Client: The site I'm interested in centres on a tyrosine in a helix of the target, 50S ribosomal protein L22 from Candidatus Berkelbacteria. My binder is a nanobody, and both chains are numbered sequentially.

The target, possibly one domain of the protein: MKTINITKRYAKIAPRKIRIVGYEIKYLTIEKAQRKLFLIKKYGARILEKMLSNGINILNEKNLEKNDFVISAIRADQGPALKRHIPRSRGRTSPLKKFQSHITIELSKK

The starting nanobody: QVQLQESGGGLVQAGGSLRLSCAASGNISSNDDFGWYRQAPGKEREFVAAIFDGGQPHYADSVKGRFTISRDNAKNTVYLQMNSLKPEDTAVYYCASFAFAYWGQGTQVTVSS

This is the structural model for those sequences.
């Protein structure tokens, strides 16, 4: 059984925002997942689209047919938070945390 | 070992309601997300609903407004309230634990027209 993992570290998105898109494409074929991601109007869908394209490139390099594979897992783990400051008034700033994710897509043969 | 047991399926007329339950036992993760998937004969398994460890739900567009997912952490149980059922909802419904990649055995929902 062949399994291909695609990982993106330090994605600028909260893990839950990836998970809501990931749950919708899990267990779909690559082609169905691409179609569904195109229709989803969330930033997480754009990230997953790119990652899936990278996965297709890996499959092509290994002479594997993408139609033989399904999305068997999508994980989004919390990465380090980015600390930022937003100007509020003259001479003052407000702290802002921006969460990041480490995202893994697993492709497994049917 | 985590065990998931679906219940509550059955035969119902279009427009009717069913409530599915998913009881989790064993080494249950309180931080896990749970969800429901369904599979009709000859079709790929599709997402229905998920509920996050904090209680926030997410729904597929095809069921939004008709289905409600909830969880009772004290009972380690996830529920799917299915209202306004349509024949297109006919499928085997599976409960899933996302942290452990576990599936229940499924419960059949049949919606007659």
């Amino acid at each position: 059984m062949k399994t291909i993992n695609i990982t993106k570290r330090y994605a600028k998105i909260a893990p839950r925002k990836i998970r809501i898109v990931g749950y919708e494409i899990k267990y779909l074929t690559i082609e169905k997942a691409q179609r569904k991601l195109f229709l989803i109007k969330k930033y997480g869908a754009r990230i997953l689209e790119k990652m899936l394209s990278n996965g297709i490139n890996i499959l092509n390099e290994k002479n594997l047919e993408k139609n033989d594979f399904v999305i068997s897992a999508i994980r989004a783990d919390q990465g380090p938070a980015l600390k930022r400051h937003i100007p509020r008034s003259r001479g003052r700033t407000s702290p802002l945390k921006k969460f990041q994710s480490h995202i893994t897509i697993e492709l497994s043969k049917k | 070992q985590v065990q998931l047991q679906e219940s509550g399926g059955g035969l119902v007329q279009a427009g009717g309601s069913l409530r599915l339950s998913c009881a989790a036992s064993g080494n249950i993760s309180s931080n896990d997300d749970f969800g429901w998937y369904r599979q009709a004969p000859g079709k790929e398994r599709e997402f229905v609903a998920a509920i996050f460890d904090g209680g926030q739900p997410h729904y597929a567009d095809s069921v939004k407004g008709r289905f409600t997912i909830s969880r009772d952490n004290a009972k380690n149980t996830v529920y799917l309230q299915m209202n306004s059922l349509k024949p297109e909802d006919t499928a085997v419904y599976y409960c899933a634990s996302f942290a452990f990649a576990y599936w229940g055995q499924g419960t059949q929902v049949t919606v007659s027209s």

Consultant: That is the target's Tyr23. All structures and binding effects here are computed predictions, not experimental measurements. The nanobody's Phe47, Ala50, Phe52 and Phe98 pack around that tyrosine, while Asp33 hydrogen-bonds to its side chain and Tyr37 to its backbone. The target also offers charges at Arg16, Arg19, Glu24, Lys26 and Lys32, and packing surfaces at Ile20 and Tyr27.

Client: Every swap is in the nanobody, and each design is compared with the best so far, the baseline. How about Ala50Val, Asp53Pro and Ala101Asp?

Consultant: Ala50 in CDR2 rests on the target's Tyr23, Asp53 forms a salt bridge with Arg16, and Ala101 in CDR3 has no lasting contact. The combination is predicted to be helpful and becomes the baseline. Val50 still packs against Tyr23, Pro53 only grazes Arg16, and Asp101 gains a salt bridge to the target's Lys26 and a hydrogen bond to Tyr27. These gains and valine's larger nonpolar surface may outweigh the lost bridge, but no single swap can take the credit.

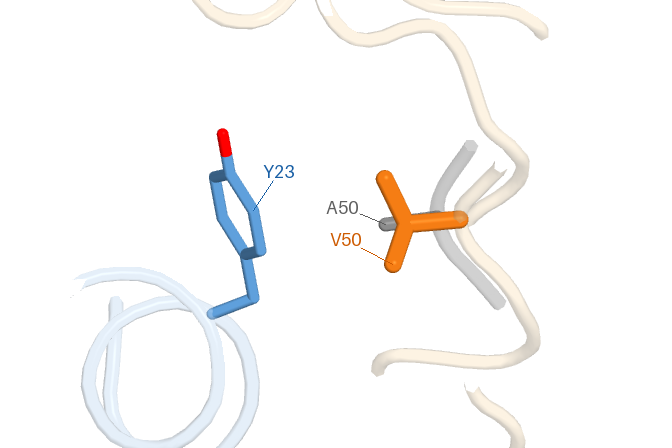
Ala50Val beside the target's Tyr23, with the old side chain gray, the new one orange and target residues blue. Each close-up shows one of several predicted models, with close polar atoms joined by dashes; the text counts only contacts that most of the models share.

Client: What about Asp33Trp, Phe52Gln and His58Val?

Consultant: Asp33 in CDR1 pairs with the target's Arg19 and both hydrogen-bonds to and packs against Tyr23. In CDR2, Phe52 covers the target's Arg16, Ile20 and Tyr23, while His58 touches Ile20 and hydrogen-bonds to Glu24. This design ranks far worse, with no reliable binding pose. Giving up a charge pair, an aromatic surface and a hydrogen bond together is probably too much.

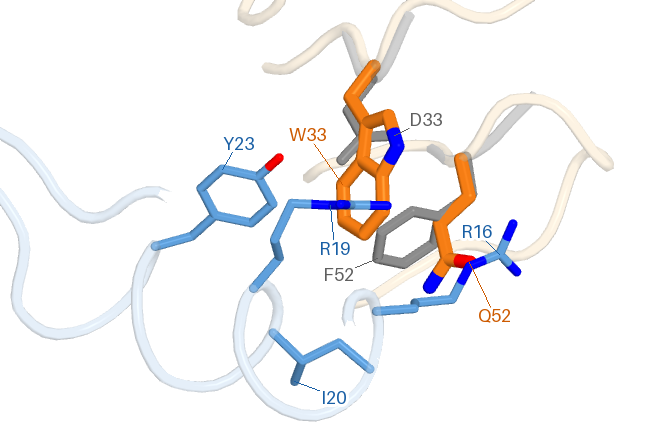
Asp33Trp and Phe52Gln overlaid on the baseline pose, with target Arg16, Arg19, Ile20 and Tyr23.

Client: And Asp33Asn, Phe52Ala and Tyr59Arg?

Consultant: Besides the same acid and ring, this changes the nanobody's Tyr59, which only brushes the target's Glu24. It is expected to hurt badly, and the nanobody's placement becomes uncertain. Asparagine keeps aspartate's shape without its charge, and alanine removes the ring. Either loss could be responsible, and the arginine's role is unclear.

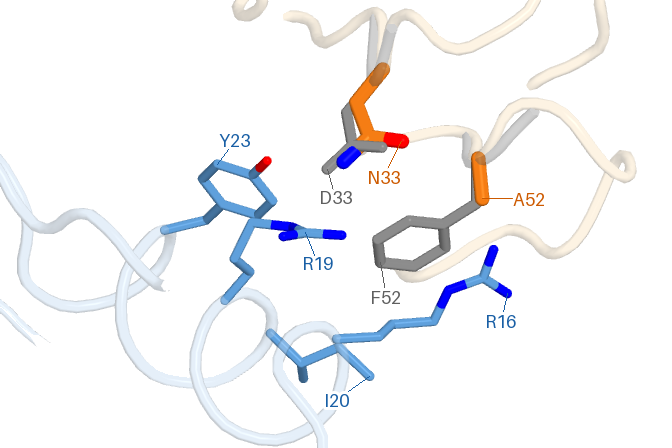
Asp33Asn and Phe52Ala overlaid on the baseline pose, near target Arg16, Arg19, Ile20 and Tyr23.

Client: How does Asp33Glu do alone?

Consultant: Asp33 links the target's Arg19 and Tyr23. With glutamate there, the nanobody is predicted to bind much worse, and no trustworthy pose emerges. The charge is unchanged, so the extra methylene may misplace the carboxylate in these surroundings.

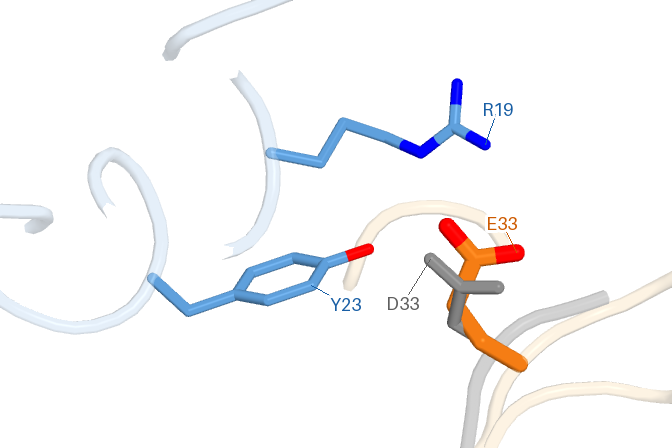
Asp33Glu overlaid on the baseline pose, beside target Arg19 and Tyr23.

Client: Suppose we combine Asp33Asn with Phe52Val.

Consultant: That replaces the partner of the target's Arg19 and the ring over its Arg16, Ile20 and Tyr23. The pair is predicted to be very harmful, leaving no dependable interface. Valine is hydrophobic but has much less reach than phenylalanine, although the missing charge at 33 might explain the result by itself.

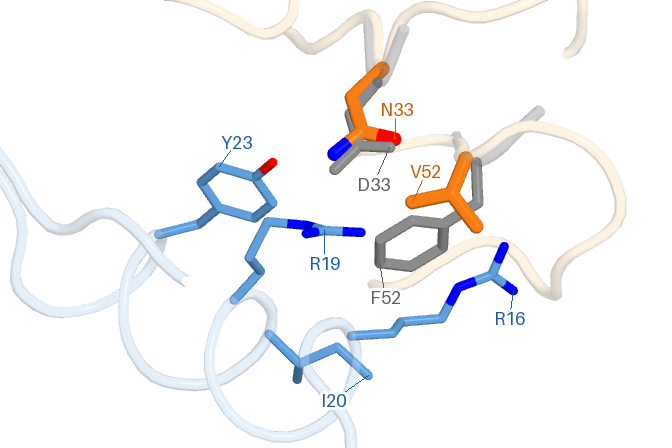
Phe52Val and Asp33Asn overlaid on the baseline pose, with target Arg16, Arg19, Ile20 and Tyr23.

Client: What happens with Asp33Gly?

Consultant: It removes the side chain that engages the target's Arg19 and Tyr23. The design ranks far worse and lacks a credible pose. Since this is a lone swap, position 33 appears to matter in its own right: glycine offers no salt bridge and may also loosen the loop.

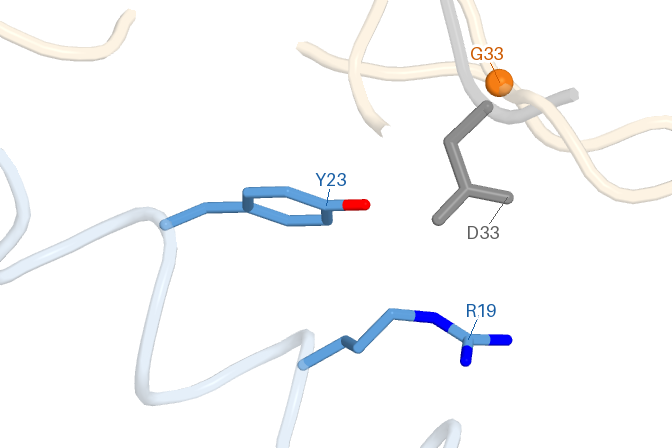
Asp33Gly overlaid on the baseline pose, near target Arg19 and Tyr23.

Client: Consider Phe52His, His58Arg and Tyr59Phe.

Consultant: All lie in CDR2. Phe52 and His58 share the target's Ile20, His58 bonds to Glu24, and Tyr59 skims that glutamate. Predicted binding is much worse, with no settled arrangement of the two chains. Arginine could in principle pair with Glu24, but its length, or the more polar ring at 52, may disturb the packing over Ile20.

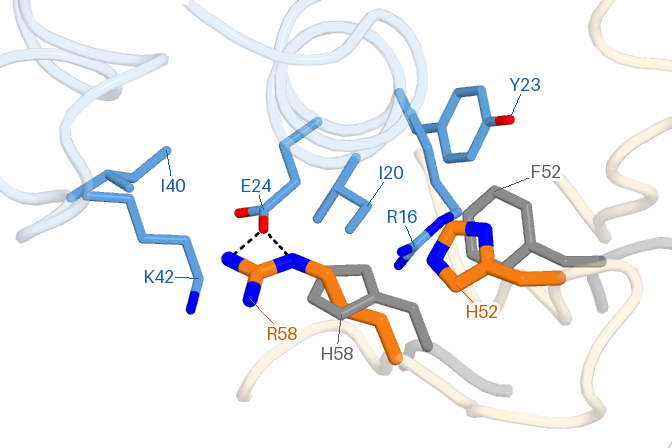
His58Arg and Phe52His, with target residues including Arg16, Ile20, Tyr23 and Glu24.

Client: What about Asp33Glu together with Ala99Leu?

Consultant: Asp33 holds the target's Arg19 and Tyr23, while Ala99 in CDR3 makes no persistent contact. This pair is expected to help, and both swaps enter the baseline. Glu33 keeps the salt bridge and hydrogen bond, and Leu99 packs against Arg19, although the nanobody loses hydrogen bonds from Gln56 to the target's Arg16 and from Asp101 to Tyr27. Glutamate alone ranks far worse, so adding leucine makes the difference, perhaps by steadying the arginine where the longer acid can meet it. Whether leucine would help with aspartate retained is unknown.

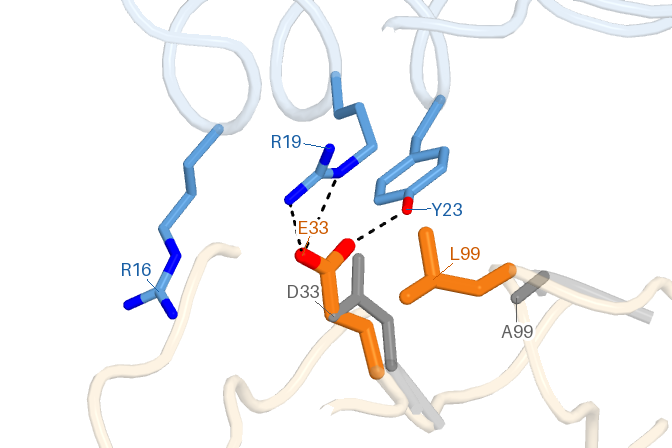
Asp33Glu and Ala99Leu, with target Arg16, Arg19 and Tyr23.

Client: From there, how do Glu33Tyr, Phe52Asp and Asp101Asn fare?

Consultant: Glu33 pairs with the target's Arg19 and bonds to Tyr23, Phe52 now rests on Arg16 and Ile20, and Asp101 pairs with Lys26. The design ranks far worse, and its pose cannot be trusted. Two salt bridges lose their acids while a charge is placed beside the nonpolar Ile20, all plausible costs.

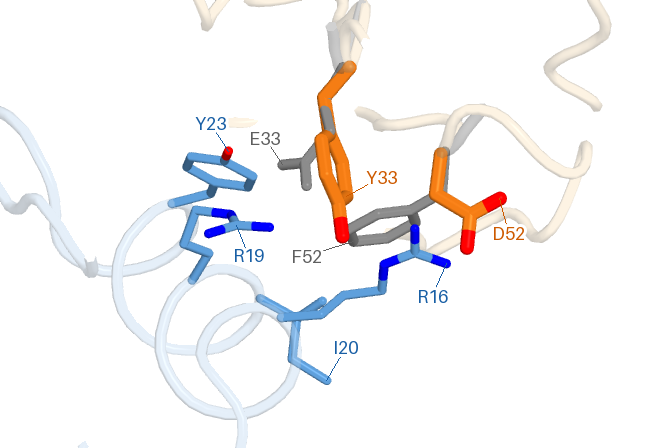
Glu33Tyr and Phe52Asp overlaid on the baseline pose, near target Arg16, Arg19, Ile20 and Tyr23.

Client: And Pro53Leu with Phe98Met?

Consultant: Pro53 hardly reaches the target's Arg16, and Phe98 in CDR3 lies against Tyr23. These swaps are predicted to be harmful. Leu53 finds no stable contact and Met98 keeps the packing on Tyr23. The nanobody even regains contacts from Phe52 to Tyr23 and from Asp101 to Tyr27, so the contacts don't explain the drop. Losing proline's rigidity is one possibility.

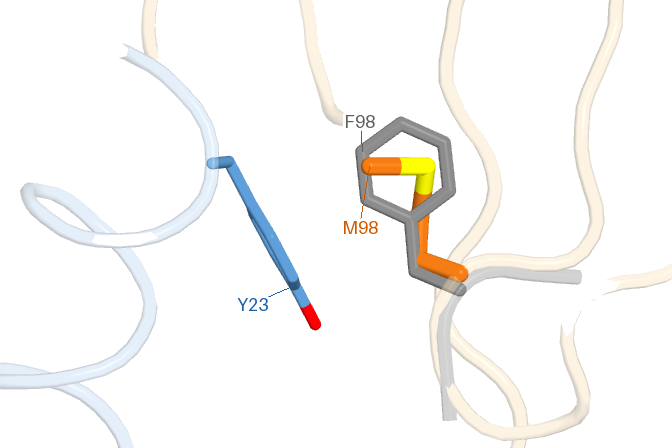
Phe98Met beside the target's Tyr23.

Client: What do Phe52Tyr and Asp101Phe do?

Consultant: Phe52 covers the target's Arg16 and Ile20, and Asp101 offsets the charge of Lys26. Together the swaps are expected to hurt severely, and no convincing pose remains. Phenylalanine cannot form the salt bridge, and the added hydroxyl at 52 may fit poorly, but the two effects can't be separated.

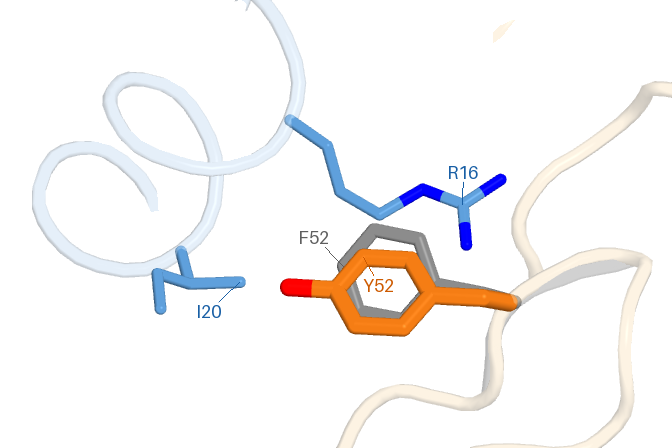
Phe52Tyr overlaid on the baseline pose, with target Arg16 and Ile20.

Client: How about Pro53Lys by itself?

Consultant: The proline makes only glancing contact with the target's Arg16. With lysine, the nanobody is predicted to bind far worse and has no well-defined placement. A positive charge near that arginine may be repelled, and the loop also loses proline's backbone constraint. Even a residue with little contact can matter.

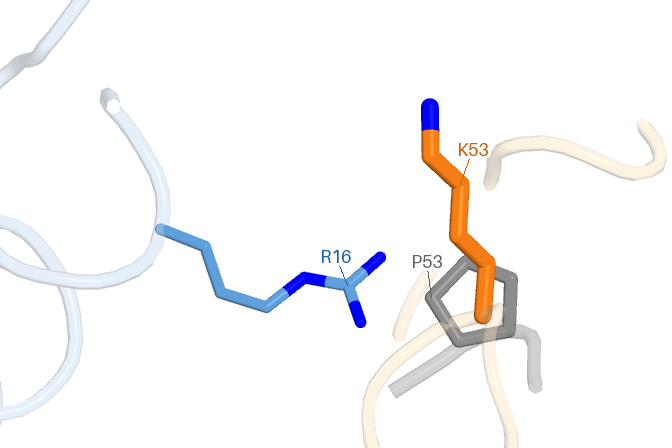
Pro53Lys overlaid on the baseline pose, near the target's Arg16.

Client: Take Phe52Tyr, Pro53Ala and Asp101Glu.

Consultant: These replace the ring on the target's Arg16 and Ile20, the proline at the edge of Arg16, and the partner of Lys26. The result ranks much worse, without a reliable pose. Both designs carrying Tyr52 fare poorly, which casts suspicion on it, though both also alter Asp101.

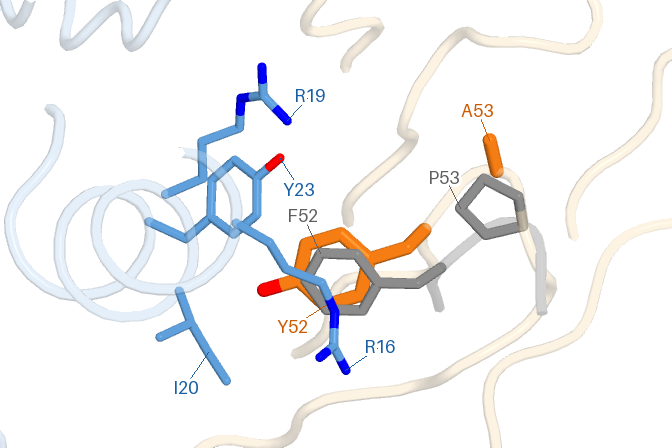
Phe52Tyr and Pro53Ala, with target Arg16, Arg19, Ile20 and Tyr23.

Client: What about Phe98Trp and Asp101Ser?

Consultant: In the baseline, these CDR3 residues pack against the target's Tyr23 and pair with Lys26, respectively. A strongly harmful effect is predicted, and the binding mode becomes doubtful. Tryptophan may crowd the tyrosine, while serine gives up the charge pair.

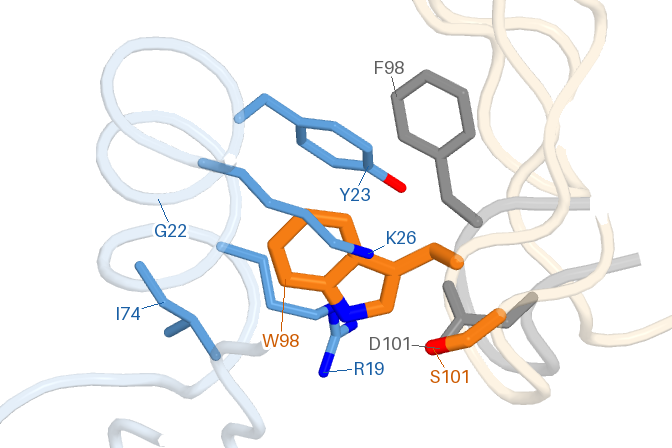
Phe98Trp and Asp101Ser, with target residues including Arg19, Tyr23 and Lys26.

Client: And Phe52Leu with Phe98Thr?

Consultant: The first ring contacts the target's Arg16 and Ile20, the second Tyr23. This design is predicted to bind worse. Leu52 keeps Arg16 but no longer reaches Ile20, and the nanobody's His58 loses its hydrogen bond to the target's Glu24. Thr98 packs against Tyr23 and adds a hydrogen bond to it, which apparently does not make up for those losses.

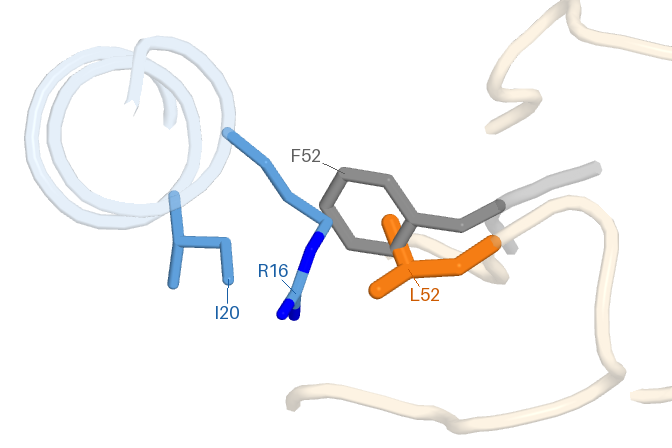
Phe52Leu beside target Arg16 and Ile20.

Client: What does Phe98Leu do alone?

Consultant: Phe98 is one of the side chains surrounding the target's Tyr23. The swap ranks better and joins the baseline. Leu98 preserves that packing, and the nanobody's Gln56 recovers its hydrogen bond to the target's Arg16. An aromatic ring seems unnecessary here, and a compact, branched hydrophobe may let the interface settle more comfortably.

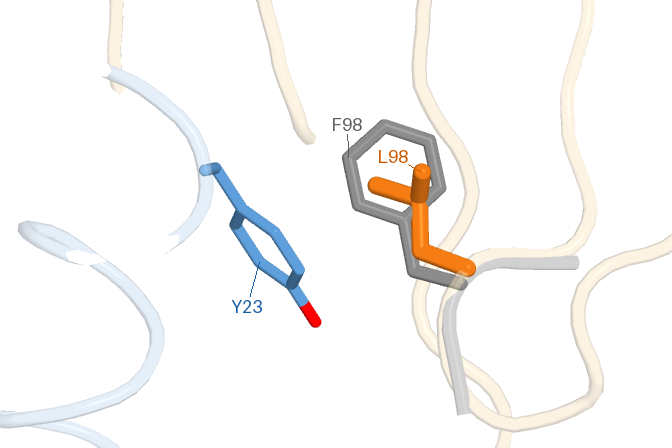
Phe98Leu against the target's Tyr23.

Client: How about Phe100Lys?

Consultant: Phe100 sits in CDR3 with no sustained target contact. The swap is predicted to be harmless, ranking about the same, and the baseline keeps phenylalanine. Lys100 doesn't engage the target either, which probably explains why such a different side chain is tolerated.

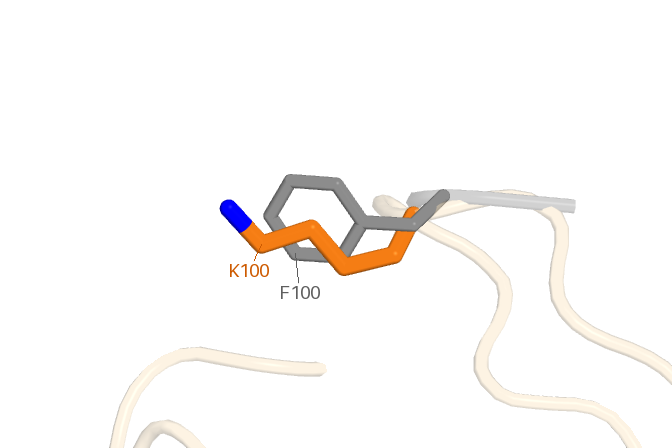
Phe100Lys, with no target residue close enough to be drawn.

Client: And Phe52Trp?

Consultant: Phe52 packs against the target's Arg16 and Ile20. Tryptophan is expected to hurt a great deal. It keeps both contacts and reaches Tyr23 too, but the nanobody's Gln56 loses its hydrogen bond to Arg16. The larger ring may push its neighbours out of place, though the contacts hardly account for so large a drop.

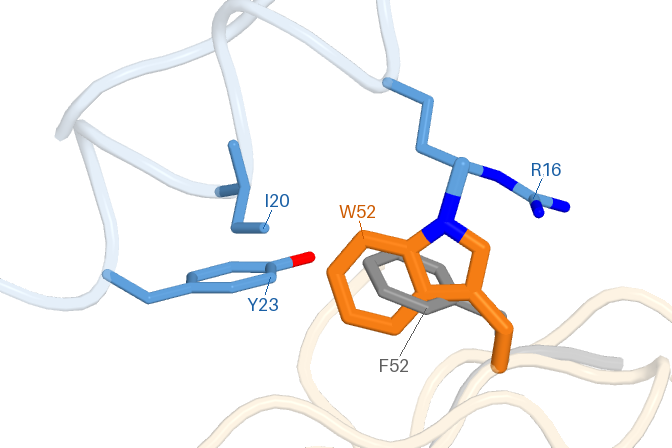
Phe52Trp, with target Arg16, Ile20 and Tyr23.

Client: Which design comes out best overall?

Consultant: The one carrying Asp33Glu, Ala50Val, Asp53Pro, Phe98Leu, Ala99Leu and Ala101Asp. It ranks far better than the start, and its interface is predicted with confidence.

Its sequence is: QVQLQESGGGLVQAGGSLRLSCAASGNISSNDEFGWYRQAPGKEREFVAVIFPGGQPHYADSVKGRFTISRDNAKNTVYLQMNSLKPEDTAVYYCASLLFDYWGQGTQVTVSS

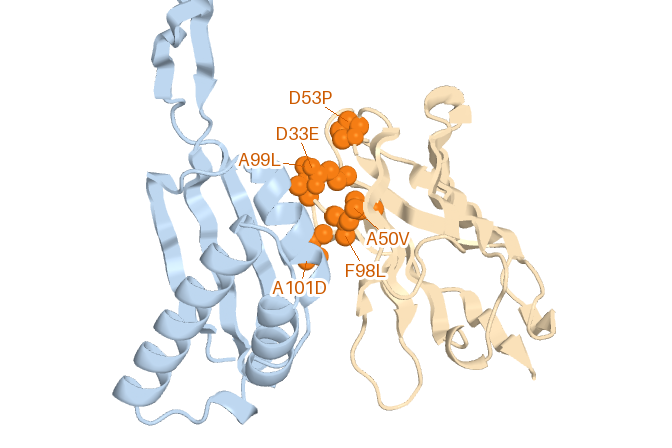
The whole final complex, with the target pale blue, the nanobody pale orange and side chains that differ from the start as orange spheres.

Client: So what does this target want from a binder?

Consultant: The predictions favor nonpolar packing around the target's Tyr23, supplied by the nanobody's Phe47, Val50 and Leu98, with acids facing the nearby positive charges. Glu33 meets the target's Arg19 and Tyr23, but is favored only alongside Leu99, which packs on that arginine. Asp101 pairs with the target's Lys26, though its contribution is never isolated.

In CDR2, they favor phenylalanine at 52 over the target's Arg16 and Ile20, proline at 53, and hydrogen bonds from Gln56 to Arg16 and His58 to Glu24. The unchanged framework completes the interface: Tyr37, Arg45 and Trp103 pack against the target's Tyr27, and Glu44 pairs with Lys32. Position 100 tolerates lysine without gain.

The predictions argue against removing the acid at 33, lengthening it without Leu99, putting lysine at 53, or enlarging 52 to tryptophan. Every other replacement of Phe52 also ranks worse, though always in company with other swaps. At this site, a side chain's fit appears to count for more than how many target residues it touches.